# A nanobody against a YCII-related domain

The target is a bacterial YCII-related domain-containing protein.

Target sequence: MHALAKRLTTEEIKRAWMGWFTKYGDKFTDSGNPFMPGKEVTSAEVKDLPHDKNAITGYSIIKAESMDEALKIAQDCPMITSMRVYEAATM

Starting nanobody: DVQLVESGGGLVQPGGSLRLSCAASGDISFIVEMGWYRQAPGKQRELVATIMINGSPNYADSVKGRFTISRDNAKNTVYLQMNSLRPEDTAVYYCNARKLMDGGPLEGYWGQGTLVTVSS

Structure prediction before any mutation:
Amino acid sequence: MHALAKRLTTEEIKRAWMGWFTKYGDKFTDSGNPFMPGKEVTSAEVKDLPHDKNAITGYSIIKAESMDEALKIAQDCPMITSMRVYEAATM
Amino acid sequence: DVQLVESGGGLVQPGGSLRLSCAASGDISFIVEMGWYRQAPGKQRELVATIMINGSPNYADSVKGRFTISRDNAKNTVYLQMNSLRPEDTAVYYCNARKLMDGGPLEGYWGQGTLVTVSS
């Protein structure tokens, strides 16, 4: 390794994501869709949510035996920013 | 840039079987999931079945045990084998593909739909 840090290409990033979906394919019930810009509704008003680097821009749904398992799957994701993990009851 | 073409819909009696096909063409690199959705008149489009790039299937509860999704990677085609059909399965069936795009988010592509009618 030379002194300079290696930068991943767009194709390398997509291959890493593809590898993540392949590795954990048994866990997904929905690989997800991107979100359009969101809104927040209160009793008094409706506000637009920012659609910047800090916004939630998409989702995936997985089945996991525990939150700890879900967190390990999420940590293995080659995400650029972050992933928020919630457990929901089956409806 | 991804084209999905469904086939195999038609009229069938209750208890009968149909096999739907969806052939993917165009820029099909980085598709991570394909699946089938359906929409009955006056209802929202609902998930029927999906198959992940590793071959793992997922099914809506209403079709488990009756429908089977499968994939032929050499033909870039997914199939939905529908057995023990009921009048409630009557709908337009749509193929869906989810593809990784630059920047990481998935984008969805849809076929034109194929009508399945289950009636006496």

Residues are numbered sequentially along each chain, without antibody-specific numbering. Nothing here is measured: every structure and outcome is a prediction.

The nanobody sits across a target helix and neighbouring loops. Its F30, V32, M52, I53, L100 and L106 cover a largely nonpolar patch around target W17, M18 and F21. Its N54, S56 and N58 hydrogen-bond to the target backbone, while R98 and D102 form salt bridges with target D30 and K14. Each variant carries replacements in the nanobody and is compared with its parent, the best design so far.

## S56G and L100V

With S56G and L100V, predicted binding is weaker. Glycine in CDR2 gives up serine's hydrogen bond to the backbone of target D26. In CDR3, the shorter valine still touches target K14 and W17 but misses M18. Either loss could be responsible.

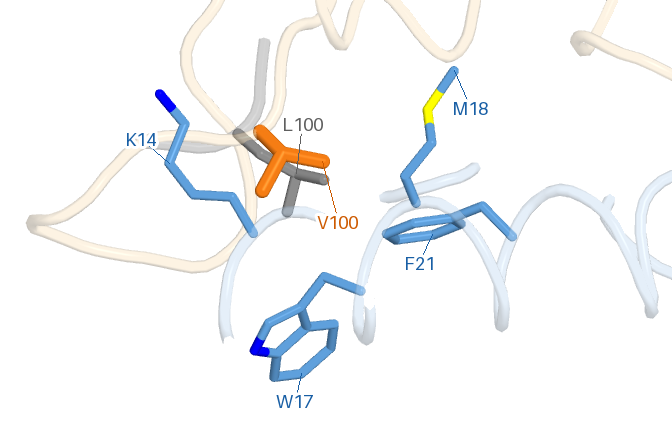
L100V beside target K14, W17, M18 and F21, with the old side chain gray, the new one orange and target residues blue. These views use one predicted model apiece and draw its polar contacts as dashes; the description keeps to bonds found in a majority of the models.

## N54Y

N54Y is expected to hurt. The CDR2 asparagine lies against target T22 and G25 and hydrogen-bonds to the T22 backbone. The variant has no reliable placement, so it is only an inference that the ring is too bulky here.

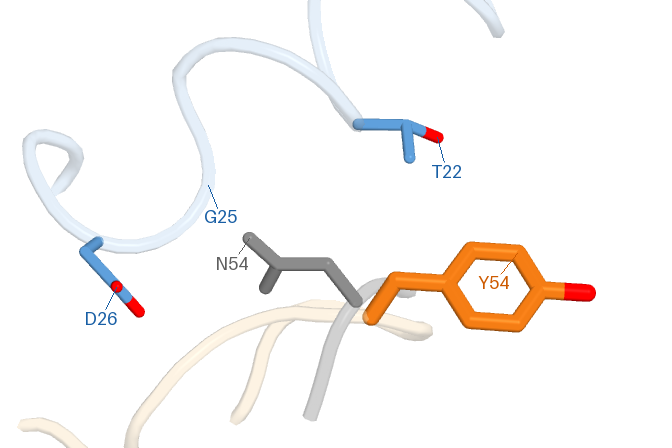
N54Y near target T22, G25 and D26.

## F30W, V32T, R98H and L106N

Together, F30W, V32T, R98H and L106N come out behind in the prediction. In CDR1, tryptophan keeps phenylalanine's partners and threonine adds target M18. In CDR3, the mostly uncharged histidine loses the salt bridge to target D30, and asparagine trades packing on target F21 and S31 for a hydrogen bond to the G32 backbone. The CDR3 losses are plausible causes, though neither is isolated.

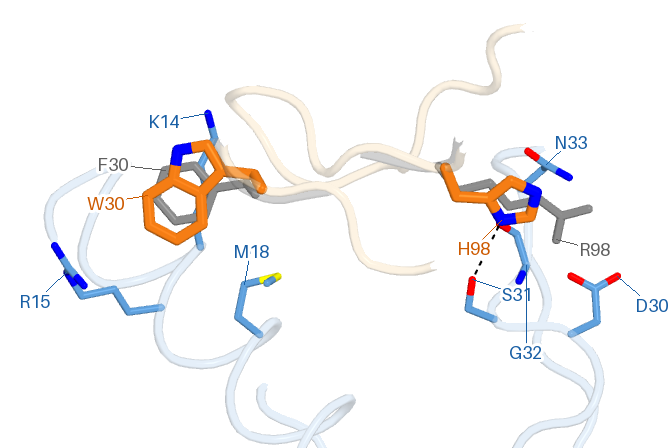
F30W and R98H with target K14, R15, M18 and D30 to N33.

## M52R

The predicted effect of M52R is negative. Methionine in CDR2 rests against target F21, G25, F28 and S31. Arginine hydrogen-bonds to the G25 and F28 backbone but leaves F21 and S31, and the nanobody's S56 loses its hydrogen bond. The new polar contacts apparently fail to repay the lost packing.

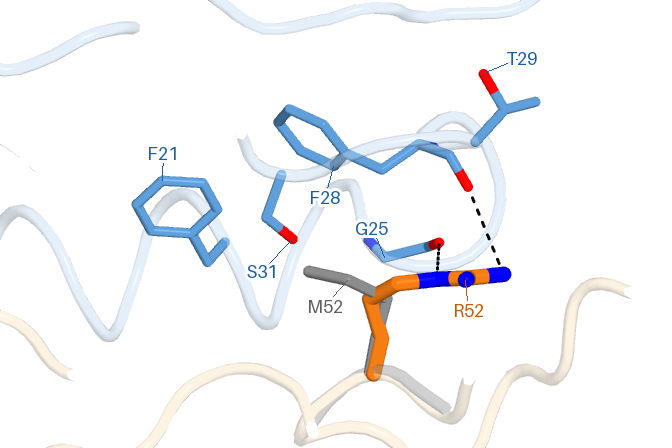
M52R among target F21, G25, F28, T29 and S31.

## F30D, M52F, N58Q and D102L

Combining F30D, M52F, N58Q and D102L is predicted to be deleterious. The variant cannot be placed with confidence, so its contacts are unknown. It puts a charge where a ring covered target M18, alters side chains facing target F28 and T29, and removes the acid paired with target K14.

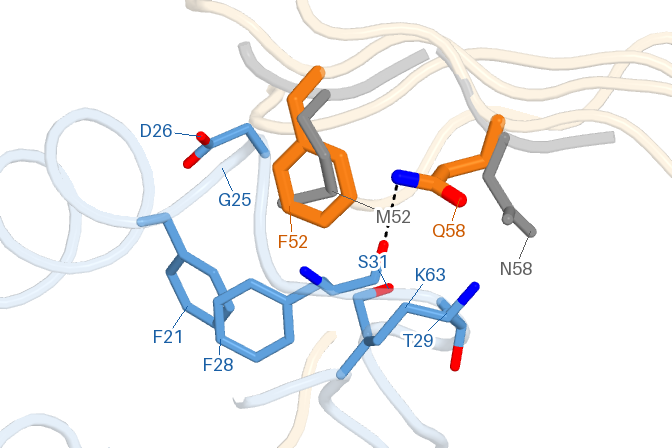
M52F and N58Q near target F21, G25, F28, T29 and S31.

## G104W and L106P

With G104W and L106P in CDR3, predicted binding is stronger. Glycine had no lasting contact, whereas tryptophan lies against target W17, F21, N33, P34 and G58. Proline gives up leucine's contacts with target F21 and S31, and the nanobody's R98 exchanges its salt bridge for hydrogen bonds to target S31 and N33. Burial of the large ring is a likely explanation, although proline may also shape the loop. This variant becomes the parent.

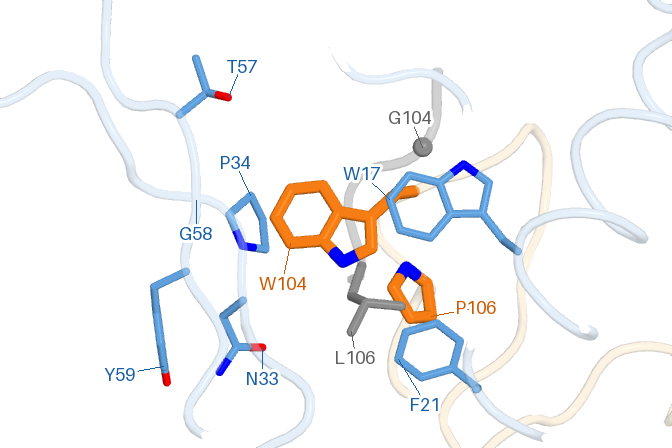
G104W and L106P beside target W17, F21, N33, P34 and G58.

## N54Q and W104N

N54Q with W104N is expected to hurt badly, and no dependable pose emerges. Glutamine lengthens the amide beside target T22, while asparagine is too small and polar to reproduce tryptophan's packing between target W17, F21 and P34. Their separate effects are unknown.

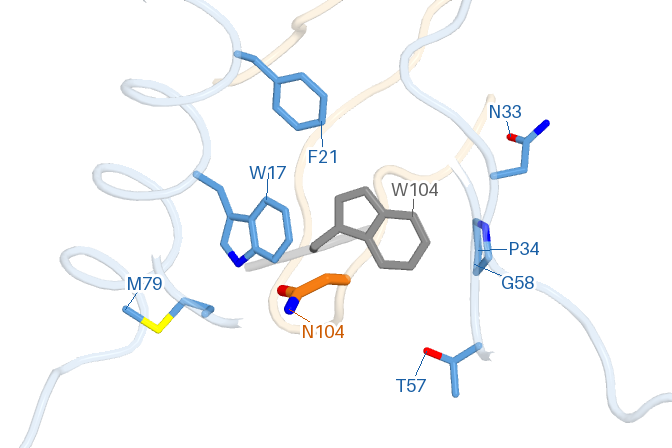
W104N near target W17, F21, N33, P34 and G58.

## F30I, V32L, E33S and M52L

The variant carrying F30I, V32L, E33S and M52L falls far behind in the prediction, with its position on the target uncertain. The original residues pack around target M18 and F21, except for the glutamate, which hydrogen-bonds to target S31. The nonpolar positions stay nonpolar, which hints that shape matters too, though E33S could contribute.

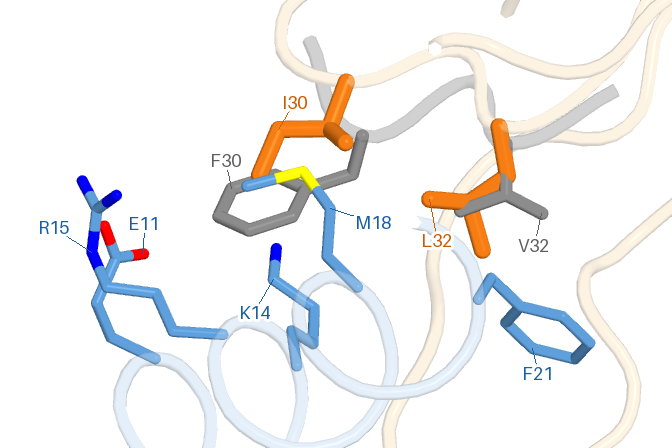
F30I and V32L, laid onto the parent's pose, beside target K14, R15, M18 and F21.

## E33D and L100K

E33D and L100K are jointly predicted to be deleterious. Aspartate preserves the hydrogen bond to target S31. Lysine loses target M18 and brings a positive charge near target K14, probably a poor match. Salt bridges return at the nanobody's R98 and D102, but seemingly do not compensate.

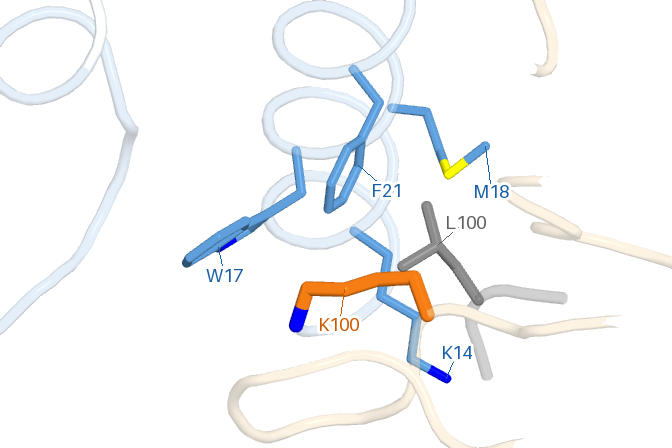
L100K beside target K14, W17, M18 and F21.

## L100K and D102E

When L100K is paired with D102E, predicted binding is much weaker. Of leucine's partners, target K14, W17 and M18, lysine retains only W17. Glutamate rests on target I13, which aspartate only grazed, without forming a salt bridge. Poorer coverage of the helix may explain the decline.

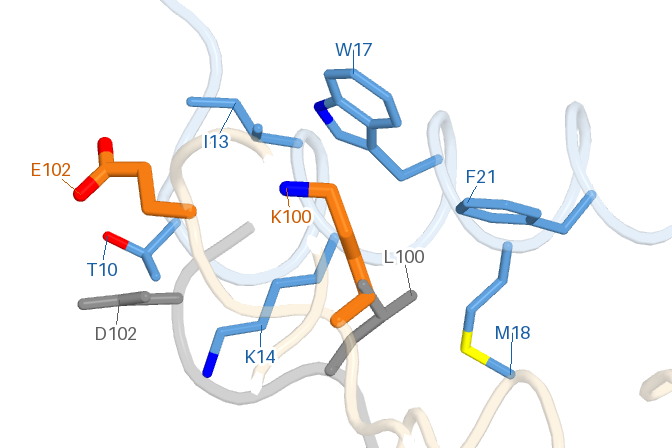
L100K and D102E along target T10, I13, K14, W17 and M18.

## M52F and W104G

M52F with W104G has a strongly negative predicted effect. Phenylalanine reaches target F28 but leaves F21, and glycine forfeits all of tryptophan's packing. The nanobody's I53 also slips off target F21. Uncovering this aromatic region probably matters, but the cost cannot be divided between the replacements.

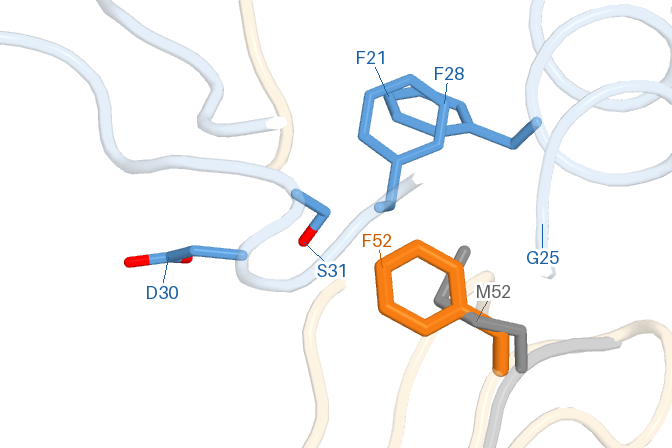
M52F among target F21, G25, F28, D30 and S31.

## P105L

P105L comes out behind in the prediction. Proline touches target P34, and leucine extends this to N33 and G58. However, the neighbouring W104 loses target F21, and the nanobody's R98 trades hydrogen bonds to target S31 and N33 for its earlier salt bridge. Proline's rigidity may help position CDR3.

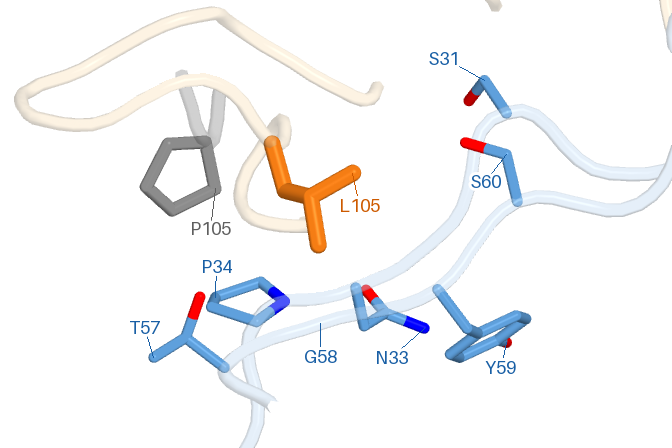
P105L near target S31, N33, P34 and G58.

## L100P

L100P is expected to hurt. Proline keeps target W17 but loses K14 and M18, while the nanobody's W104 shifts from target N33 and P34 toward Y59. Like valine and lysine here, proline misses M18, suggesting that leucine's reach and shape suit this spot.

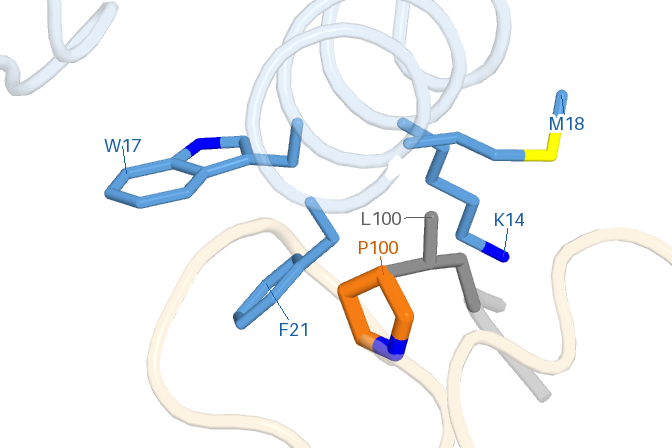
L100P beside target K14, W17, M18 and F21.

## F30I

F30I alone makes predicted binding much weaker. Phenylalanine spans target K14, R15 and M18, whereas isoleucine touches only K14, and the nanobody's V32 also loses M18. A broad ring seems better able to cover methionine and the nonpolar stems of lysine and arginine.

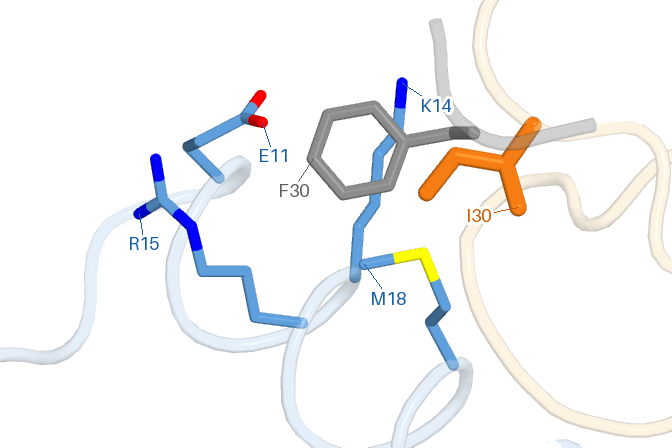
F30I against target E11, K14, R15 and M18.

## M101D

M101D is predicted to be beneficial. At this CDR3 position, methionine only brushes target T10 and K14, and aspartate only brushes K14. Elsewhere, the nanobody's E33 engages target S31 more closely, while its N58 and R98 lose hydrogen bonds. The contacts give no clear explanation, though distant attraction to K14 is possible. This variant becomes the parent.

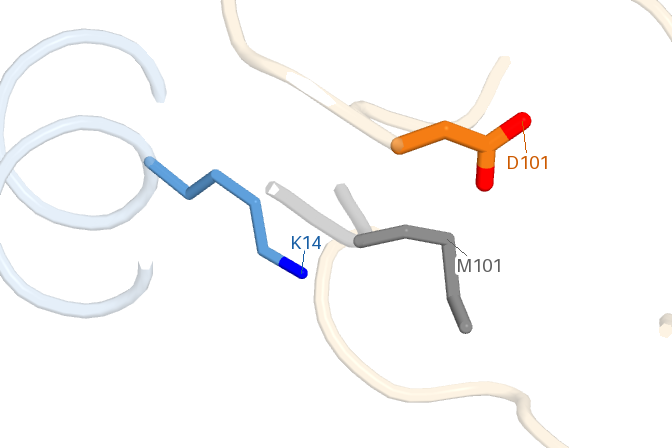
M101D near target K14.

## S56N, R98K, D101M and E107V

S56N, R98K, D101M and E107V together come out ahead in the prediction. Asparagine adds packing and a backbone hydrogen bond at target G25. Nearby, the nanobody's N54 switches its hydrogen bond from target T22 to D26, and its N58 gains one to the F28 backbone. Lysine keeps the salt bridge to target D30 and adds packing on G32. Methionine returns to the periphery, and valine loosens glutamate's contact with target P34. Better CDR2 hydrogen bonding may contribute, but no replacement is isolated. All are kept.

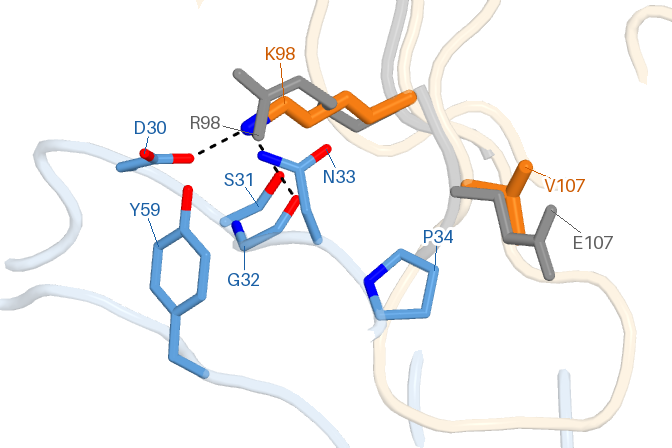
R98K and E107V near target D30 to P34 and Y59.

## The final design

This last variant is the best overall, with a confidently modelled interface and far stronger predicted binding than the start. It carries S56N, R98K, G104W, L106P and E107V.

Final nanobody: DVQLVESGGGLVQPGGSLRLSCAASGDISFIVEMGWYRQAPGKQRELVATIMINGNPNYADSVKGRFTISRDNAKNTVYLQMNSLRPEDTAVYYCNAKKLMDGWPPVGYWGQGTLVTVSS

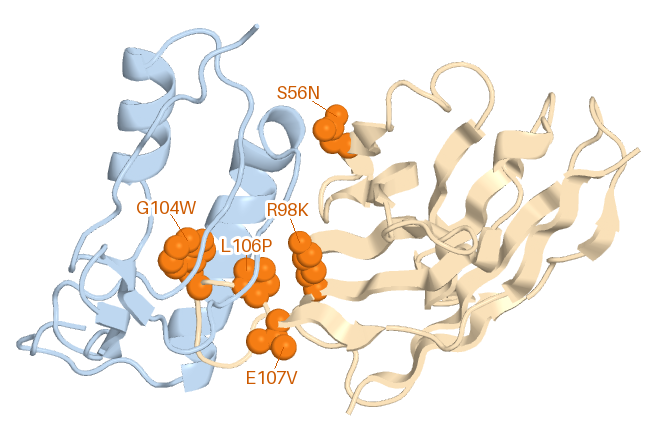
The final complex, with the target pale blue, the nanobody pale orange and side chains that differ from the start as orange spheres.

## What this target wants

The predictions favor well-fitted nonpolar coverage of target W17, M18 and F21. On the nanobody, this means a ring at 30, leucine at 100 and flexible methionine at 52, supported by V32 and I53. They also favor tryptophan at 104, although it is never changed alone. In the final model it packs on target W17, F21, G58, Y59 and M83 and hydrogen-bonds to S60, with P105 and P106 touching the target beside it.

Around this core, the favored design places asparagines at 54, 56 and 58 along target G25 to T29, E33 beside target S31, and a positive side chain at 98 facing target D30. The predictions argue against shrinking the side chains at 30, 100 or 104, adding positive charge at 52 or 100, placing a bulky ring at 54, or exchanging P105 for leucine.